Q: The target is an SsgA family sporulation/cell division regulator: MSVVEQYARARVLTDADLPGEDGGGSLPVVLRYDPDADPRAVRIGFPGPAPGPREWTFSRSLLERGLRSPAGSGDVRVWPCGRVQAVIELHSAQGTSVVQVESRALTRFLRRTYRAAAAGPVPGAGAAGPARGGTVAHGGGG

The starting design is an 84-residue minibinder: QINGYSYDYILKNFDKFSARQRLKIFLEARRRFKKASGKPLLPVIELGSKKVLRKALEANFKDPEEVDFIDELSILMFPHVLKD

Predicted complex (target, then binder):
Amino acid sequence: MSVVEQYARARVLTDADLPGEDGGGSLPVVLRYDPDADPRAVRIGFPGPAPGPREWTFSRSLLERGLRSPAGSGDVRVWPCGRVQAVIELHSAQGTSVVQVESRALTRFLRRTYRAAAAGPVPGAGAAGPARGGTVAHGGGG
Amino acid sequence: QINGYSYDYILKNFDKFSARQRLKIFLEARRRFKKASGKPLLPVIELGSKKVLRKALEANFKDPEEVDFIDELSILMFPHVLKD
């Protein structure tokens, strides 16, 4: 079980963010992947206490597509911002947060998610040759 | 005029803006498109066609300066997405 959790420095703009007077600096966001919960999903959130939603779930494929071209689903949109940065938009009832983060942080996270998925149940050593076509039902899988 | 800059200045000097400034400029352009059209801009850009983007802008803005600005700004922001 290989849960991935990665902090990335990001610039966050909100509907109310006229900048904060200067406070509009960078802060960490948290990227999470749990292949046991949903191998196709990733999550992004803000660490620490806050009112309202602090985490958004979206597909890993949306993140991959969004690094190349604008892509969106539900409350999450991802789009490239030049060659070295990307933007993740996060919608909630309280408004929209716009997270600007380096693309390499997102590609590193994605690589870690694929490594975590590949490091799932370890088949018996030396028995990996045959195709895994047959189905063996376990009544208690679940 | 966005963030105190004229459209022409923004387009001619886009490479001189910081990544944060470029983002703020684009977010305002996007807000204006949604206000004029009722629809979000990024799904139009996602289609990847300069022709489709131009037609959507022309359908929703009467001022050709607004059309030209958002059209060219979008190409500058997404140079590998929007194609002929």

How does it sit on the target?

A: The structures and binding effects described here are all model predictions, not experimental findings. The binder's second helix lies across the target's strands. Binder L23 nestles among target L13, W79, V87, V98 and Q100, while binder K24, F26 and L27 touch target L13, W79 and V98, respectively. Binder R20 and R30 form salt bridges with target D17 and E89, and the backbone of binder A19 hydrogen-bonds to target Q100.

Alongside, binder L42, I45 and E46 in the third helix and loop residues F78 and V81 gather around target P70.

Q: How does K50T alter the way the binder recognises the target?

A: Predicted recognition is essentially unchanged. Neither lysine nor threonine makes lasting contact with the target from this fourth-helix position. Binder R20 loses its salt bridge to target D17, at no apparent cost. The starting design remains the baseline.

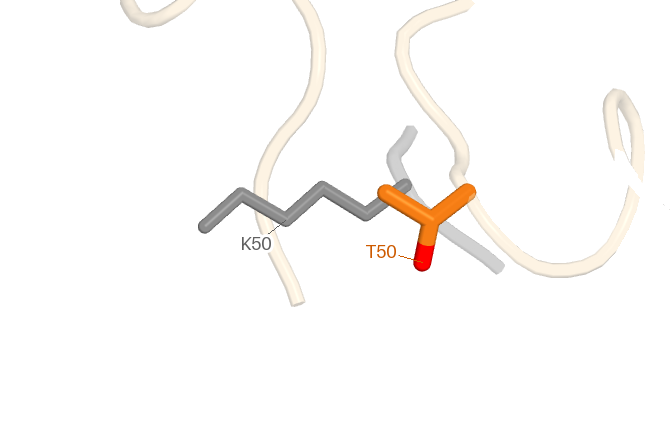
Close-up of K50T, with the old side chain gray and the new one orange; target residues, blue in close-ups, are too distant to appear. Here and below, any dashes link polar atoms that lie close in one sampled model; the discussion ignores those that don't recur across predictions.

Q: Good or bad for binding: R20E?

A: Good, by prediction. The second-helix arginine touches target L13 and pairs with target D17, but sits close to another positive charge, target R11. Glutamate instead rests against R11 and forms a salt bridge with it, so the gain probably comes from turning repulsion into attraction. This mutant becomes the baseline.

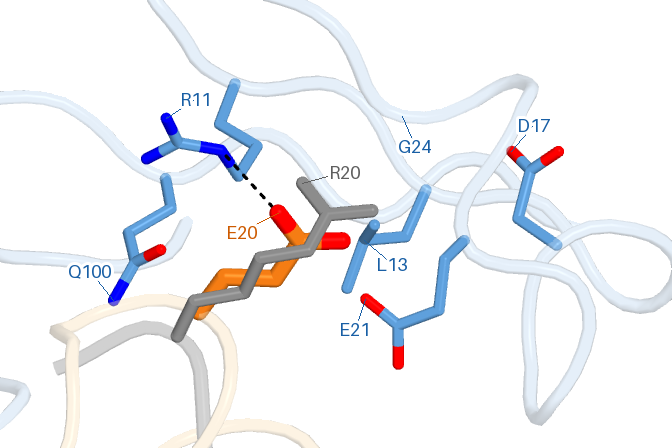
Close-up of R20E with target R11, L13 and D17.

Q: Does the F26Y+L42A mutant outperform the baseline at binding?

A: No, it is predicted to underperform badly, with no reliable placement on the target. In the baseline, binder F26 and L42 both touch target W79, and L42 also reaches target P70 and R77. An added hydroxyl or a shortened side chain could each disturb that cluster, and this pair cannot separate them.

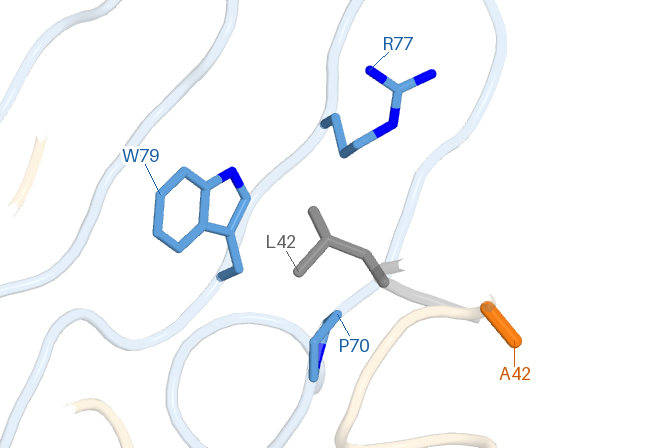
L42A laid onto the earlier design's pose, with target P70, R77 and W79.

Q: What does L27P+E46L do to binding?

A: It greatly weakens predicted binding, leaving the complex uncertain. In the baseline, binder L27 touches target W79 and binder E46 touches target P70. Proline lacks the backbone hydrogen-bond donor a helix relies on and may distort the second helix, though E46L could also contribute.

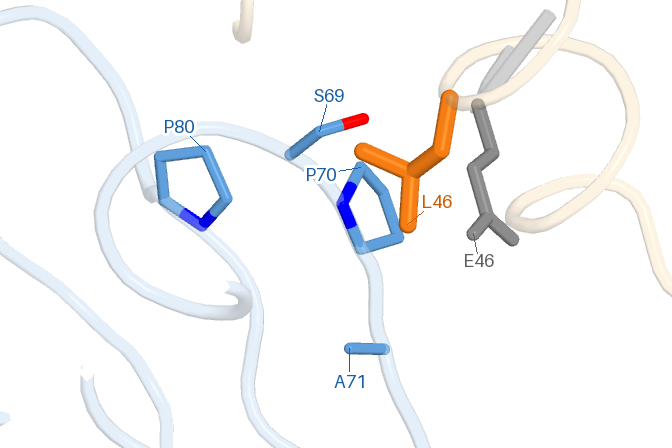
E46L overlaid on the earlier design's pose, with target S69, P70, A71 and P80.

Q: How does F26Y alone alter recognition?

A: Computed recognition worsens sharply, and no dependable binding arrangement emerges. Phenylalanine lies against target W79, and tyrosine differs only by a hydroxyl, which may lack room or a hydrogen-bond partner there. This mutation could account for the F26Y+L42A result, leaving the effect of L42A unknown.

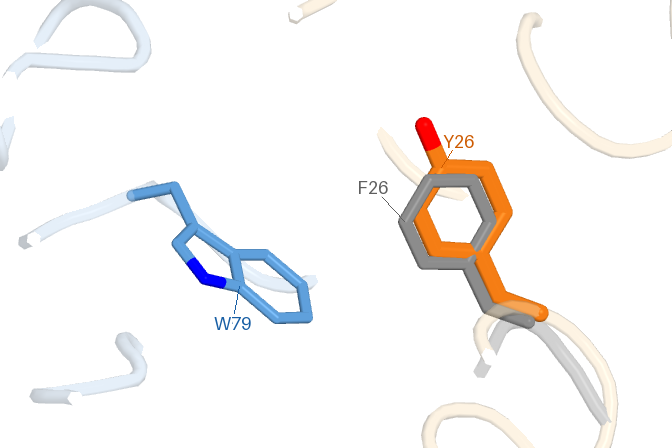
F26Y laid onto the earlier design's pose, beside target W79.

Q: Is R30V+E46W good or bad for binding?

A: Very bad in the prediction, which cannot place the binder with confidence. Valine cannot keep the salt bridge from binder R30 to target E89, and tryptophan puts a bulky ring where binder E46 meets target P70. Either or both could be responsible.

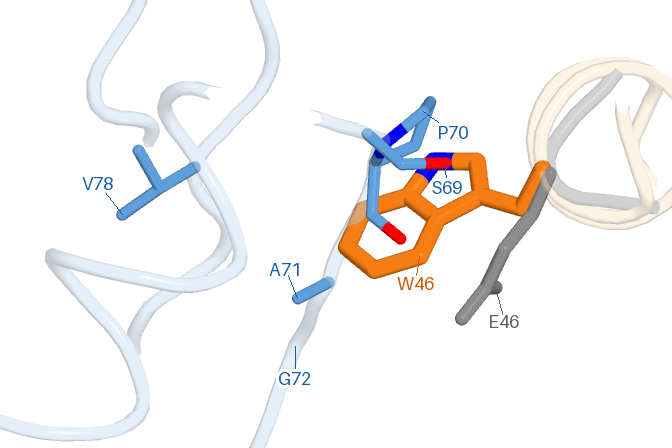
E46W overlaid on the earlier design's pose, with target S69, P70, A71, G72 and V78.

Q: Does the L23Q mutant outperform the baseline?

A: No, its expected binding is far poorer, and its position on the target is unresolved. Binder L23 sits among target L13, W79, C81, V87 and Q100. Burying a polar amide in this largely hydrophobic patch probably costs favorable interactions with water and returns little.

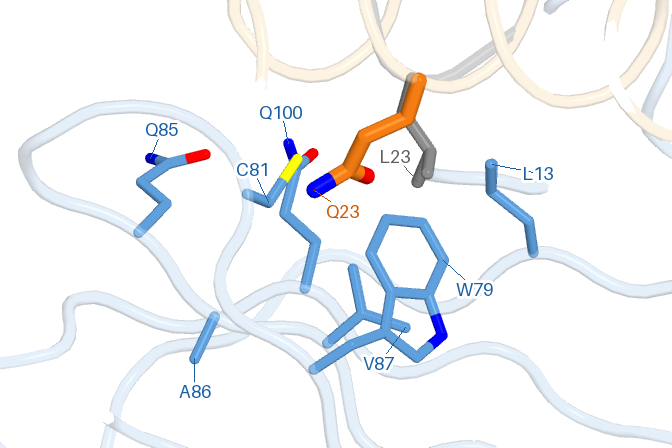
L23Q laid onto the earlier design's pose, with target L13, W79, C81, V87 and Q100.

Q: What does K50I+H80N do to binding?

A: It strengthens predicted binding, and both mutations join R20E in the baseline. Binder position 50 still has no persistent target contact, and asparagine at loop position 80 only grazes target R83, as histidine does. Elsewhere, binder E20 gains a hydrogen bond to the backbone of target G23 and now touches target D22, despite their like charges. The mutated residues' own contacts do not explain the gain, and neither can be credited alone.

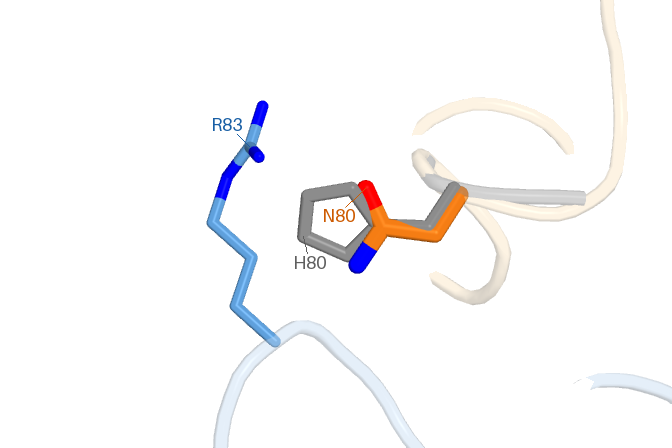
Close-up of H80N with target R83.

Q: How does L23F change recognition of the target?

A: Modelled recognition becomes much worse, with no convincing bound structure. Phenylalanine keeps the hydrophobic character, but its rigid, larger ring may not fit where leucine meets target L13, W79, V87 and Q100. Together with L23Q, this suggests that both shape and polarity matter.

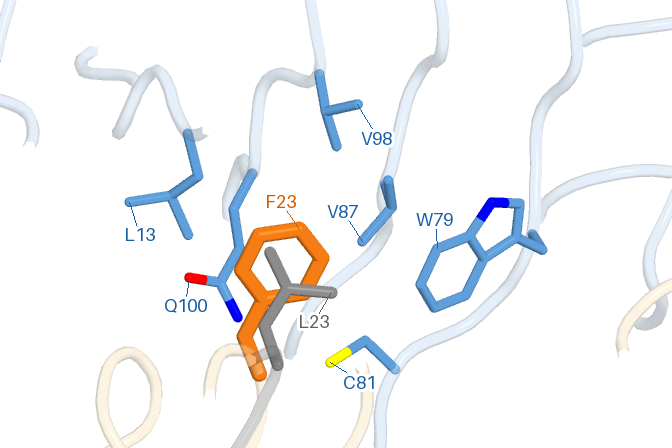
Close-up of L23F among target L13, W79, V87 and Q100.

Q: Good or bad for binding: R30M?

A: Bad, according to the prediction. Methionine leans against target W79, but the arginine's salt bridge to target E89 is gone. The new nonpolar contact apparently does not make up for the lost charge pair.

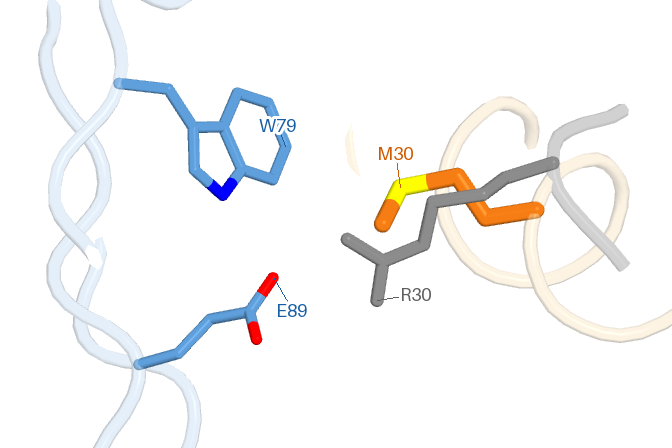
Close-up of R30M with target W79 and E89.

Q: Does L23R bind better than the baseline?

A: No, it is predicted to fall far behind, without a trustworthy fit to the target. Arginine brings a long, charged side chain to leucine's place among target L13, W79, V87 and Q100, probably a mismatch in both size and chemistry.

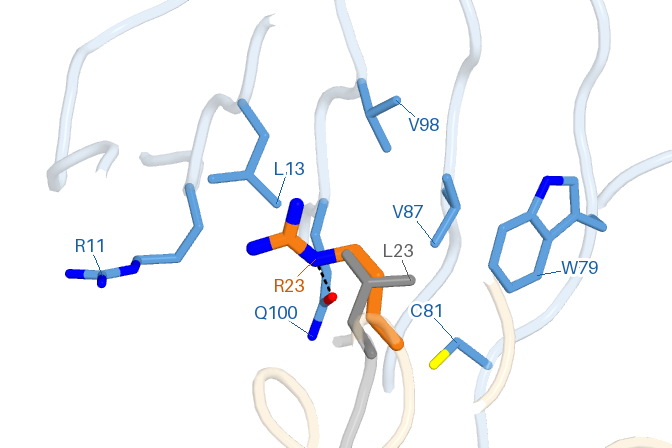
Close-up of L23R with target R11, L13, W79, V87 and Q100.

Q: What does L42K do to binding?

A: It weakens computed binding severely, and the binder's placement becomes uncertain. Binder L42 spans the rings of target P70 and W79. Lysine is charged and unbranched, so it likely fills that nonpolar space poorly.

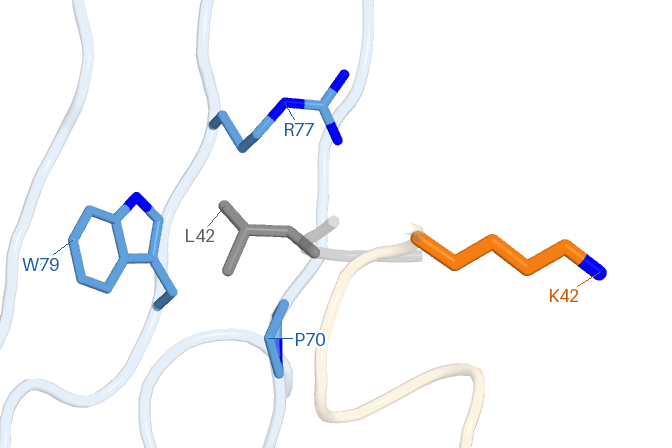
L42K overlaid on the earlier design's pose, with target P70, R77 and W79.

Q: How does R30V by itself alter recognition?

A: Predicted recognition worsens greatly, with no clear binding mode, so R30V is damaging even without E46W. Like methionine, valine cannot pair with target E89. Its larger penalty may arise because it is too short to offer methionine's contact with target W79 and is less comfortable in a helix.

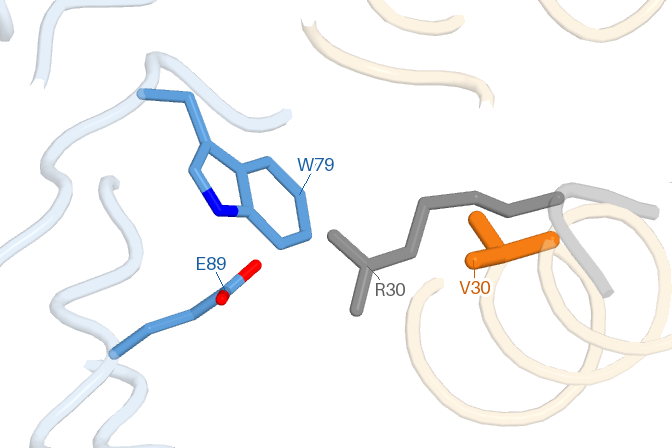
Close-up of R30V with target W79 and E89.

Q: Is L42M good or bad for binding?

A: Very bad, as modelled. Methionine keeps leucine's contacts with target P70 and W79 and adds target R77. Binder P43 also meets R77, while binder E46 forms a salt bridge with it and touches target A71. However, the backbone hydrogen bond between binder M77 and target G82 disappears. That may signal an unfavorable shift, but the contacts do not readily explain so large a drop.

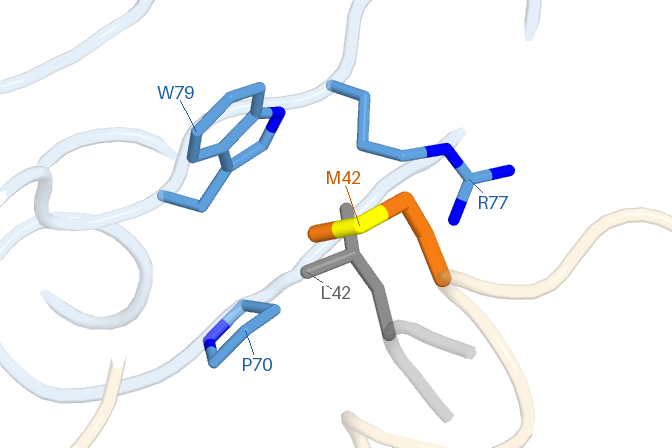
Close-up of L42M with target P70, R77 and W79.

Q: Does the E20R+V81L mutant outperform the baseline?

A: No, it is expected to underperform by a wide margin. Arginine at binder position 20 gains a salt bridge to target D22, but gives up glutamate's bridge to target R11 and hydrogen bond to target G23. Leucine at binder position 81 touches target S69 and P70, just as valine does. The R20E result makes the charge reversal a plausible cause, although V81L may share responsibility.

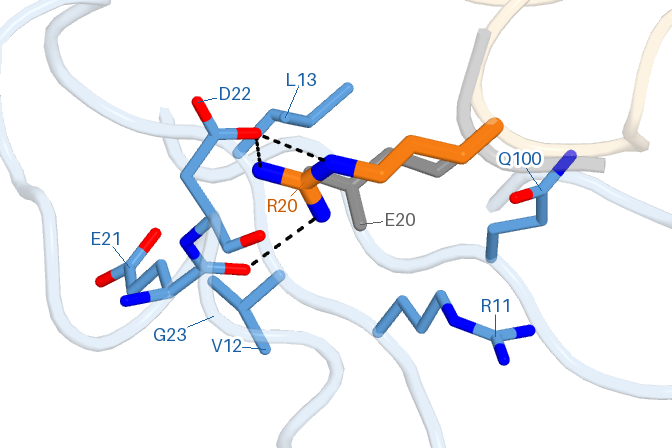
Close-up of E20R with target R11, L13, D22 and G23.

Q: What does E46Y+P79Y do to binding?

A: It sharply weakens predicted binding, and no credible complex results. In the baseline, binder E46 rests on target P70, and binder loop residue P79 meets target G82 and R83. The tyrosines might crowd these sites, or losing proline might loosen the loop; their effects cannot be told apart.

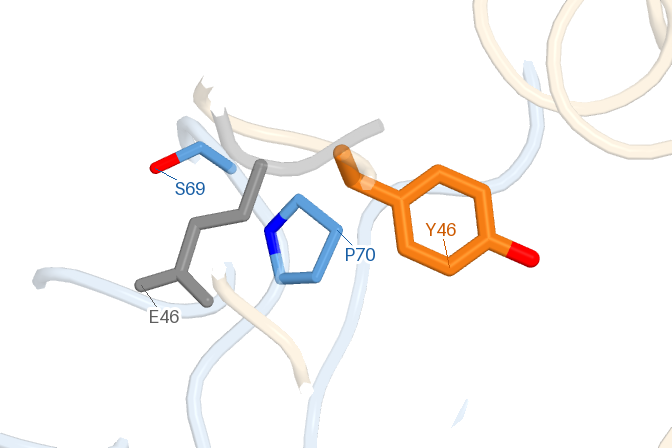
Close-up of E46Y with target S69 and P70.

Q: How does N3L+L42Y alter recognition?

A: Computed recognition is far worse, with the binder's position in doubt. Binder N3, in a loop, only brushes target P19 and G20, whereas binder L42 sits against target P70 and W79. Crowding by tyrosine seems the likelier cause, given the other results at position 42, but N3L is not ruled out.

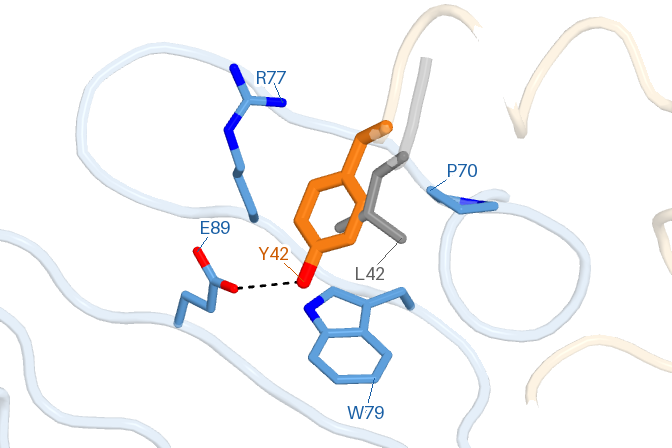
Close-up of L42Y with target P70, R77, W79 and E89.

Q: Good or bad for binding: E46A?

A: Good, in the prediction, and the mutation enters the baseline. Alanine touches target P70 just as glutamate does, so the contacts alone do not explain the gain. A small, uncharged, helix-favoring residue may simply sit more comfortably against the proline ring.

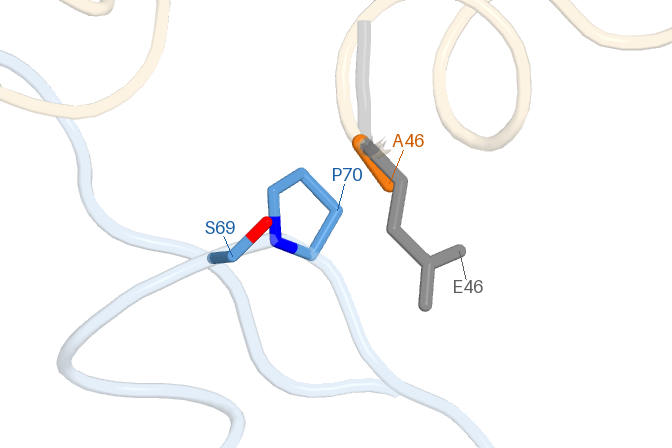
Close-up of E46A with target S69 and P70.

Q: Which design is best overall?

A: The mutant carrying R20E+E46A+K50I+H80N, which is predicted to bind far better than the start and has a confidently modelled interface. Its sequence is: QINGYSYDYILKNFDKFSAEQRLKIFLEARRRFKKASGKPLLPVIALGSIKVLRKALEANFKDPEEVDFIDELSILMFPNVLKD

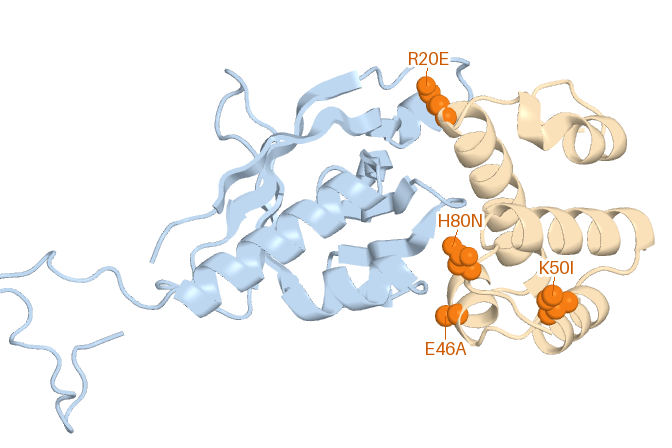
The whole final complex, with the target pale blue, the binder pale orange and the side chains that differ from the start as orange spheres.

Q: What does this target want from a binder?

A: The predictions favor a closely fitted hydrophobic surface around target W79 and P70, supplied by binder L23, F26, L27, L42, F78 and V81. They prefer leucine at positions 23 and 42 and phenylalanine at 26, where even modest changes such as L42M and F26Y are costly.

Around that core, they favor complementary charges: glutamate at binder position 20 facing target R11, and arginine at 30 facing target E89. Alanine is preferred to glutamate at binder position 46. Backbone hydrogen bonds link binder A19 and M77 to target Q100 and G82, while binder I50 and N80 are supported only as a pair.

On the binder, the predictions argue against polar, charged or aromatic replacements at 23, a hydroxyl at 26, lysine or methionine at 42, a positive charge at 20 and loss of the positive charge at 30. Proline within the second helix and bulky residues at 46 also deserve caution, though those appear only alongside other mutations.